Client: The target is a bacterial DUF4258 domain-containing protein, possibly just one domain of it. Its site spans helices, strands and loops, and my binder is an antibody Fv.

Target sequence: MQIVWTKHAQERQQQWEERLRITREEVEAALTNPQQIIVEDDVLVAQIKRGNGLLRVPFVEIGKTRRILTLYWTNQVKRYWQENTDES

Starting design: VH: QVQLVQSGAEVKKPGASVKVSCKASGYTFTEYYMHWVRQAPGQGLEWMGYIEAKSGDTNYHQNFKDRVTMTRDTSISTAYMELSRLRSDDTAVYYCARGNRGLKFDIGFSPWGQGTTVTVSS VL: DIVMSQSPSSLSASVGDRVTITCKSSQSLYDDGIDLNLLAWYQQKPGKSPKLLIYWAIIRKSGVPDRFSGSGSGTDFTLTISSLQPEDFATYYCQQYYSGYTFGQGTKLEIK

How do they meet?

Consultant: All structures and binding outcomes here are computed, not measured. Numbering runs sequentially along each chain, and VH and VL mark the binder's residues.

VH E31 forms a salt bridge with target R79, VH Y32 and R98 engage target D41, and VH F105 rests on target L69 and T70. The first VL loop, CDR-L1, meets target K7, H8 and R67. The region around CDR-L2 covers target V60, I62 and L69 and makes polar contacts with target D42.

Client: Is VH F105Y with VL G33D/I58V a gain or a loss?

Consultant: A predicted loss, so the start remains the incumbent. Originally, VH F105 lies against target L69 and T70, VL G33 shares a backbone hydrogen bond with target H8, and VL I58 touches target I62. The mutant has no reliable pose, and no single edit can be blamed.

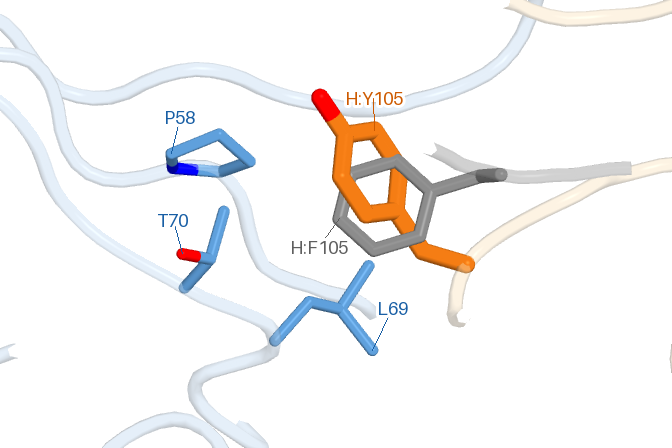
VH F105Y beside target P58, L69 and T70, with the old side chain gray, the new one orange and target residues blue. Throughout, dashed lines are the polar contacts of just the one model drawn; the description keeps to bonds found in a majority of the models.

Client: What's the verdict on VH L103Y/F105S with VL L38D?

Consultant: Unfavorable: much weaker predicted binding. Neither leucine has a lasting target contact, whereas VH F105 covers target L69 and T70. A small, polar serine may forfeit that packing, but the mutant cannot be placed with confidence and the edits cannot be separated.

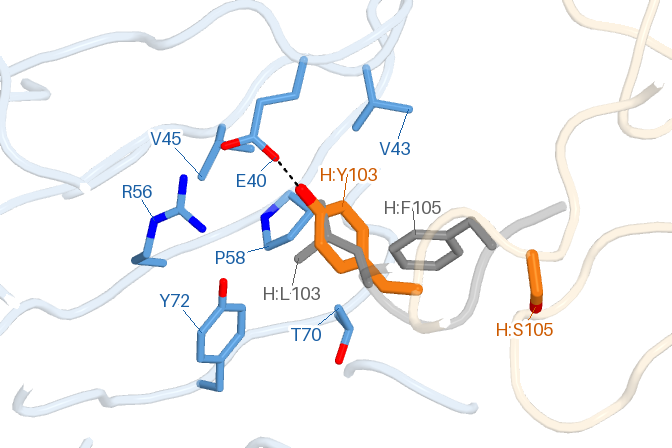
VH L103Y/F105S with target residues including V43, P58, T70 and Y72.

Client: Does VH E31D/L103F favor binding or disfavor it?

Consultant: Neither, by prediction, so the incumbent stays. The shorter aspartate keeps the salt bridge to target R79, and phenylalanine at VH 103 finds no steady partner, just like leucine.

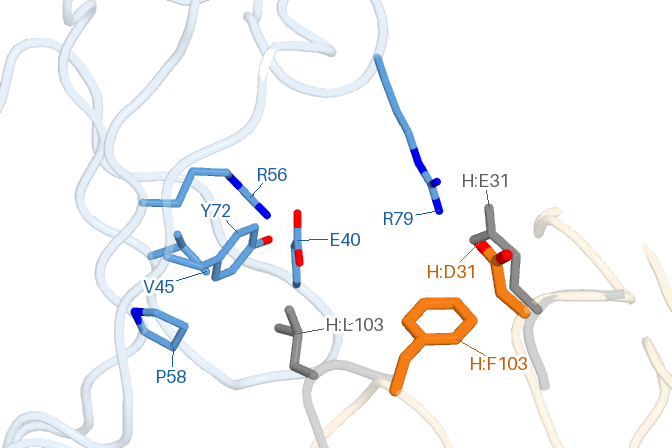
VH E31D/L103F with target residues including E40, P58, Y72 and R79.

Client: I only have budget for mutants that improve binding. Does VL L36D qualify?

Consultant: It doesn't; predicted binding drops sharply. The leucine only grazes target I62, R67 and L69, yet the mutant has no dependable pose. Perhaps a charge is costly beside that largely hydrophobic patch, or the leucine supports the shape of CDR-L1.

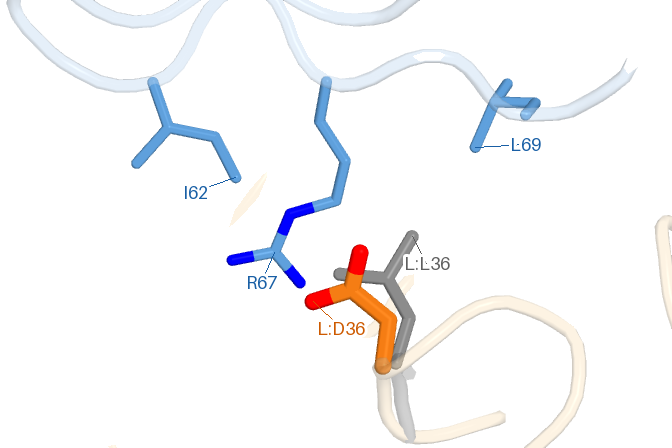
VL L36D laid onto the earlier design's pose, near target I62, R67 and L69.

Client: Is VH D106F predicted to bind more strongly?

Consultant: Yes, it is, and it becomes the incumbent. Neither residue at this CDR-H3 position holds a steady target contact, so the contacts don't explain the gain. An effect on loop shape or charge is possible.

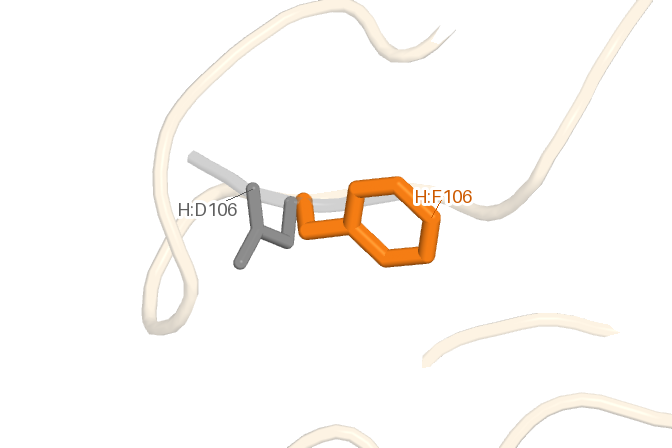
VH D106F, with no target residue close enough to be drawn.

Client: In your view, is VL I59F a gain or a loss?

Consultant: A loss, as modelled. The isoleucine in CDR-L2 sits against target V60 and I62, while the phenylalanine meets target T6 and L69 in a different pose. In this background, the larger ring may be hard to fit in the original arrangement.

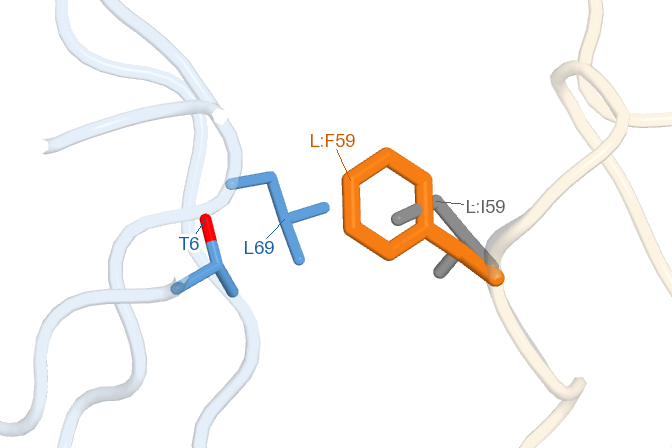
VL I59F near target T6 and L69, with the old binder laid onto the new pose.

Client: What's the verdict on VH N100R with VL D35L/S62D?

Consultant: Unfavorable: far weaker computed binding. In the incumbent, VH N100 leans on target D41, VL D35 engages target R67, and VL S62 hydrogen-bonds to target D42. The mutant has no trustworthy pose. Removing an acid near arginine and adding one near aspartate could both hurt, though neither is isolated.

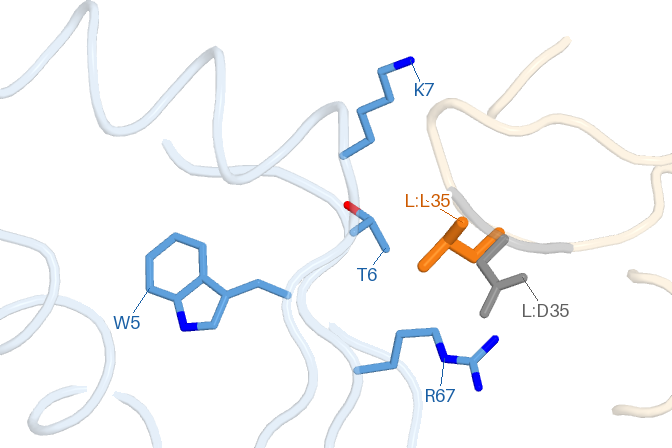
VL D35L with target W5, T6, K7 and R67.

Client: Does VL G33E/I34V favor binding or disfavor it?

Consultant: The prediction disfavors it. VL 33 keeps its backbone hydrogen bonds with target K7 and H8, but glutamate lands near target E11, suggesting repulsion. Valine at VL 34 still brushes target T6 and R67 but no longer H8 or L69. VL Y55 also loses its hydrogen bond to target D42. Either edit could be responsible.

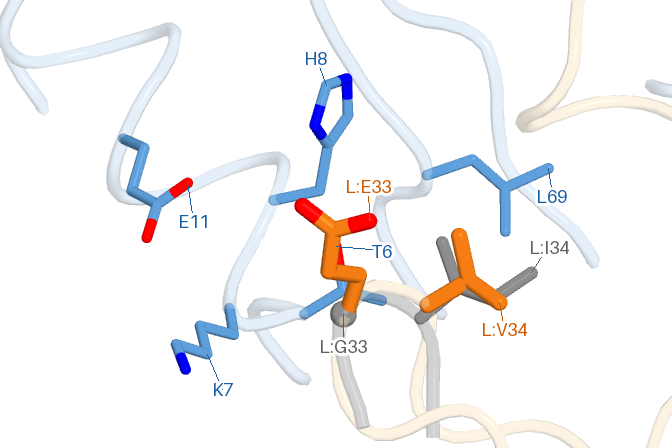
VL G33E/I34V with target T6, K7, H8, E11 and L69.

Client: Does VH R101K earn a place in my budget?

Consultant: It doesn't; expected binding is about flat. Arginine only skims target E40 and lysine has no steady contact, so this charge-preserving swap seems to put little at stake.

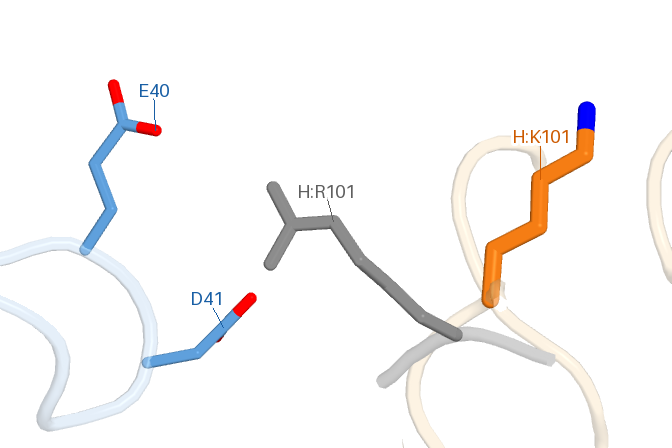
VH R101K near target E40 and D41.

Client: Is VH E31D/K104P with VL I59F predicted to bind more strongly?

Consultant: Yes, and all three edits enter the incumbent. VH D31 retains the salt bridge to target R79. VH 104 gives up a faint contact with target H8, and VL F59 now stays on target V60 and I62, as isoleucine does. The VL Y55 hydrogen bond to target D42 and the VL I58 packing against target I62 are lost.

These contacts don't account for the gain. Proline might stiffen CDR-H3 usefully, but it is never tested alone. Since VL I59F loses by itself, context appears to matter.

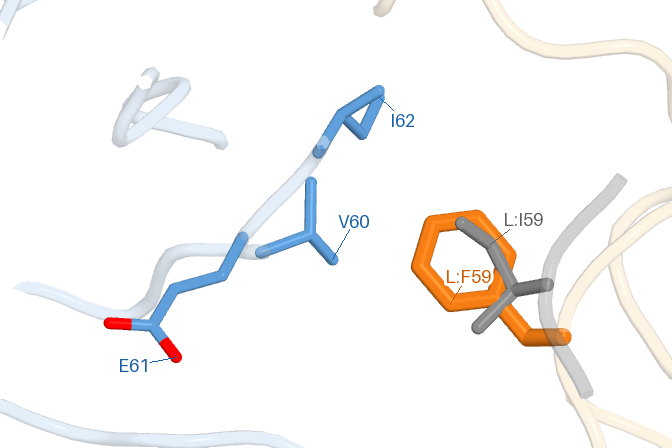
VL I59F with target V60, E61 and I62.

Client: Would you call VH D31Q a gain or a loss?

Consultant: A predicted loss. Glutamine still touches target R79 and hydrogen-bonds to it, but the salt bridge is gone. Both glutamate and aspartate form that bridge, so charge probably matters more here than length.

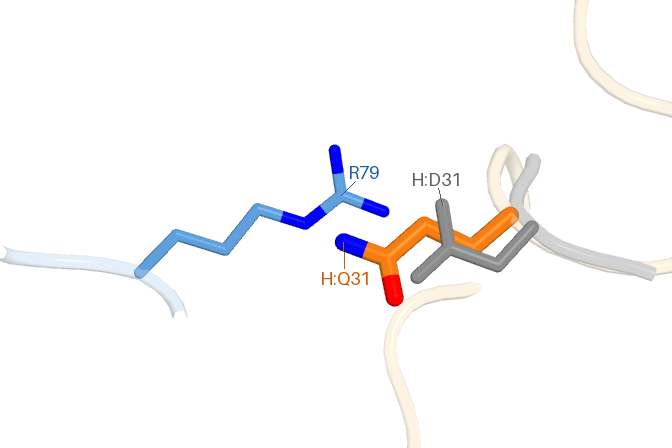
VH D31Q beside target R79.

Client: What's the verdict on VL G33D alone?

Consultant: Unfavorable: much weaker modelled binding. The backbone bonds to target K7 and H8 persist, and aspartate even adds a salt bridge to K7. However, the pose shifts, and VH F105 leaves target H8 and L69 for P58. Glycine's small size or flexibility may allow a fit worth more than the added charge pair.

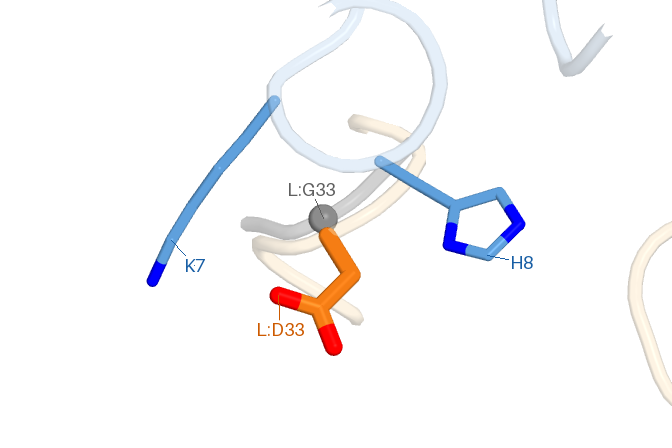
VL G33D beside target K7 and H8.

Client: Does VH R101Y/F105S with VL G33D favor binding or disfavor it?

Consultant: It strongly disfavors it, by prediction. In the incumbent, VH R101 barely reaches target E40, VH F105 covers target H8 and L69, and VL G33 bonds to the target backbone at K7 and H8. No convincing pose emerges for the mutant. VL G33D is damaging alone and might suffice; the other edits' share is unknown.

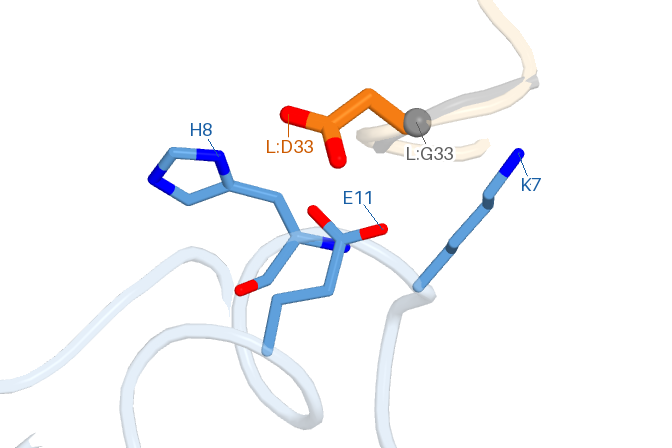
VL G33D laid onto the earlier design's pose, near target K7, H8 and E11.

Client: On the same budget, does VH L103Y/F105L qualify?

Consultant: It qualifies; predicted binding rises, making it the incumbent. Tyrosine at VH 103 settles against target H8, where leucine has no steady contact. VH 105 stays on target L69 while trading H8 for P58. VH P104 gains packing against target H8 and T70, and VL I34 against target T6, although VH I107 leaves target D41 and V43. The loop appears to redistribute its contacts while keeping a hydrophobic residue at VH 105.

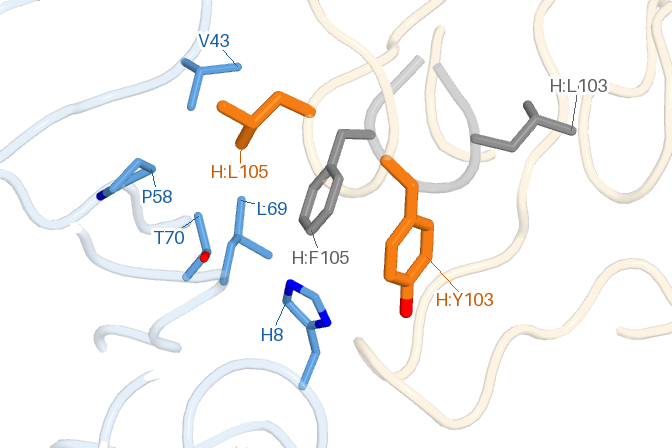
VH L103Y/F105L with target H8, V43, P58, L69 and T70.

Client: Is the reversion VH Y103L predicted to bind more strongly?

Consultant: No, it is expected to bind far more weakly. VH 103 loses its contact with target H8, and VL I34 loses its packing against target T6. This isolates the tyrosine as important alongside VH L105, plausibly because its ring suits the histidine. It is no guarantee, since the earlier mutant combining it with VH F105S and VL L38D fares badly.

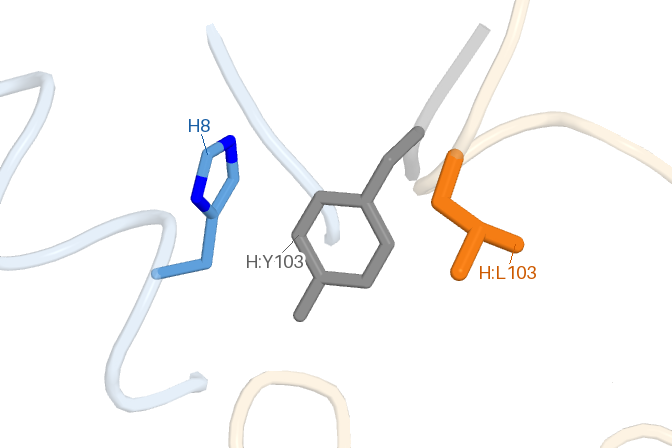
VH Y103L beside target H8.

Client: Is VL I34D a gain or a loss?

Consultant: A large predicted loss. The isoleucine nestles against target T6 and L69 and makes a backbone hydrogen bond to target R67. The mutant has no reliable pose, probably because a charged side chain is a poor substitute for that nonpolar packing.

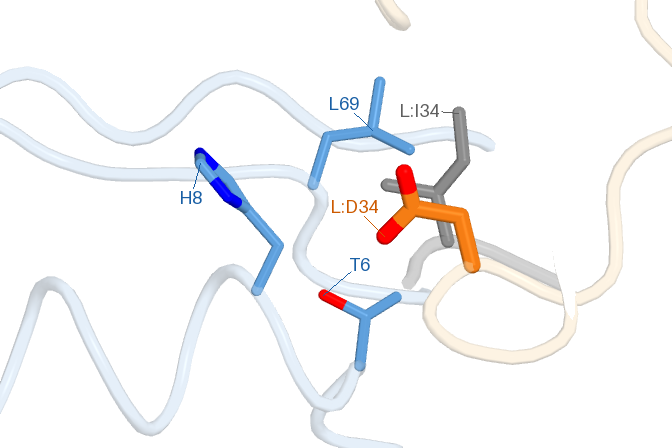
VL I34D laid onto the earlier design's pose, near target T6, H8 and L69.

Client: Which design comes out best overall?

Consultant: The one carrying VH E31D/L103Y/K104P/F105L/D106F and VL I59F. Its predicted binding is far better than the start's, and its interface is modelled with confidence.

Final design: VH: QVQLVQSGAEVKKPGASVKVSCKASGYTFTDYYMHWVRQAPGQGLEWMGYIEAKSGDTNYHQNFKDRVTMTRDTSISTAYMELSRLRSDDTAVYYCARGNRGYPLFIGFSPWGQGTTVTVSS VL: DIVMSQSPSSLSASVGDRVTITCKSSQSLYDDGIDLNLLAWYQQKPGKSPKLLIYWAIFRKSGVPDRFSGSGSGTDFTLTISSLQPEDFATYYCQQYYSGYTFGQGTKLEIK

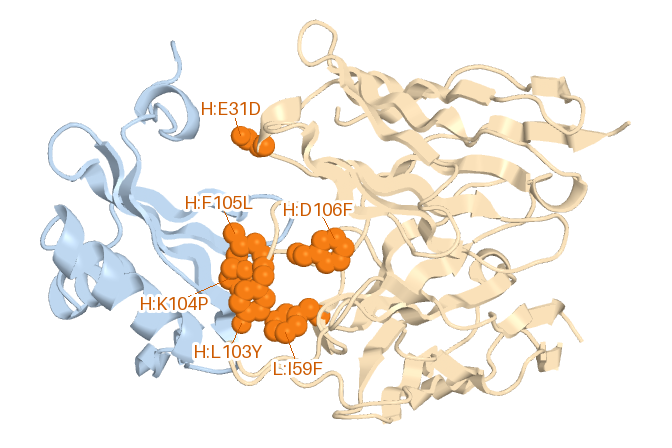
The whole final complex, with the target pale blue, the binder pale orange and side chains that differ from the start as orange spheres.

Client: What does this target want from a binder?

Consultant: The predictions favor nonpolar packing supported by specific polar contacts. In CDR-H3, that means tyrosine at VH 103 against target H8, together with proline at VH 104 and leucine at VH 105 over target P58, L69 and T70. Phenylalanine is preferred to aspartate at VH 106, for unclear reasons. VL I34, W56 and F59 cover target T6, V60, I62 and L69, though F59 succeeds only in combination.

On the polar side, they favor an acid at VH 31 for target R79 and glycine at VL 33 against the target backbone at K7 and H8. The best design also keeps VH Y32, R98 and N100 on target D41, VL Y55, K61 and S62 on target D42, and VL D35 on target R67, though none is tested alone.

They argue against acids at VL 33, 34 and 36, and against neutralizing VH 31. Serine at VH 105 is also suspect, although it appears only alongside other edits.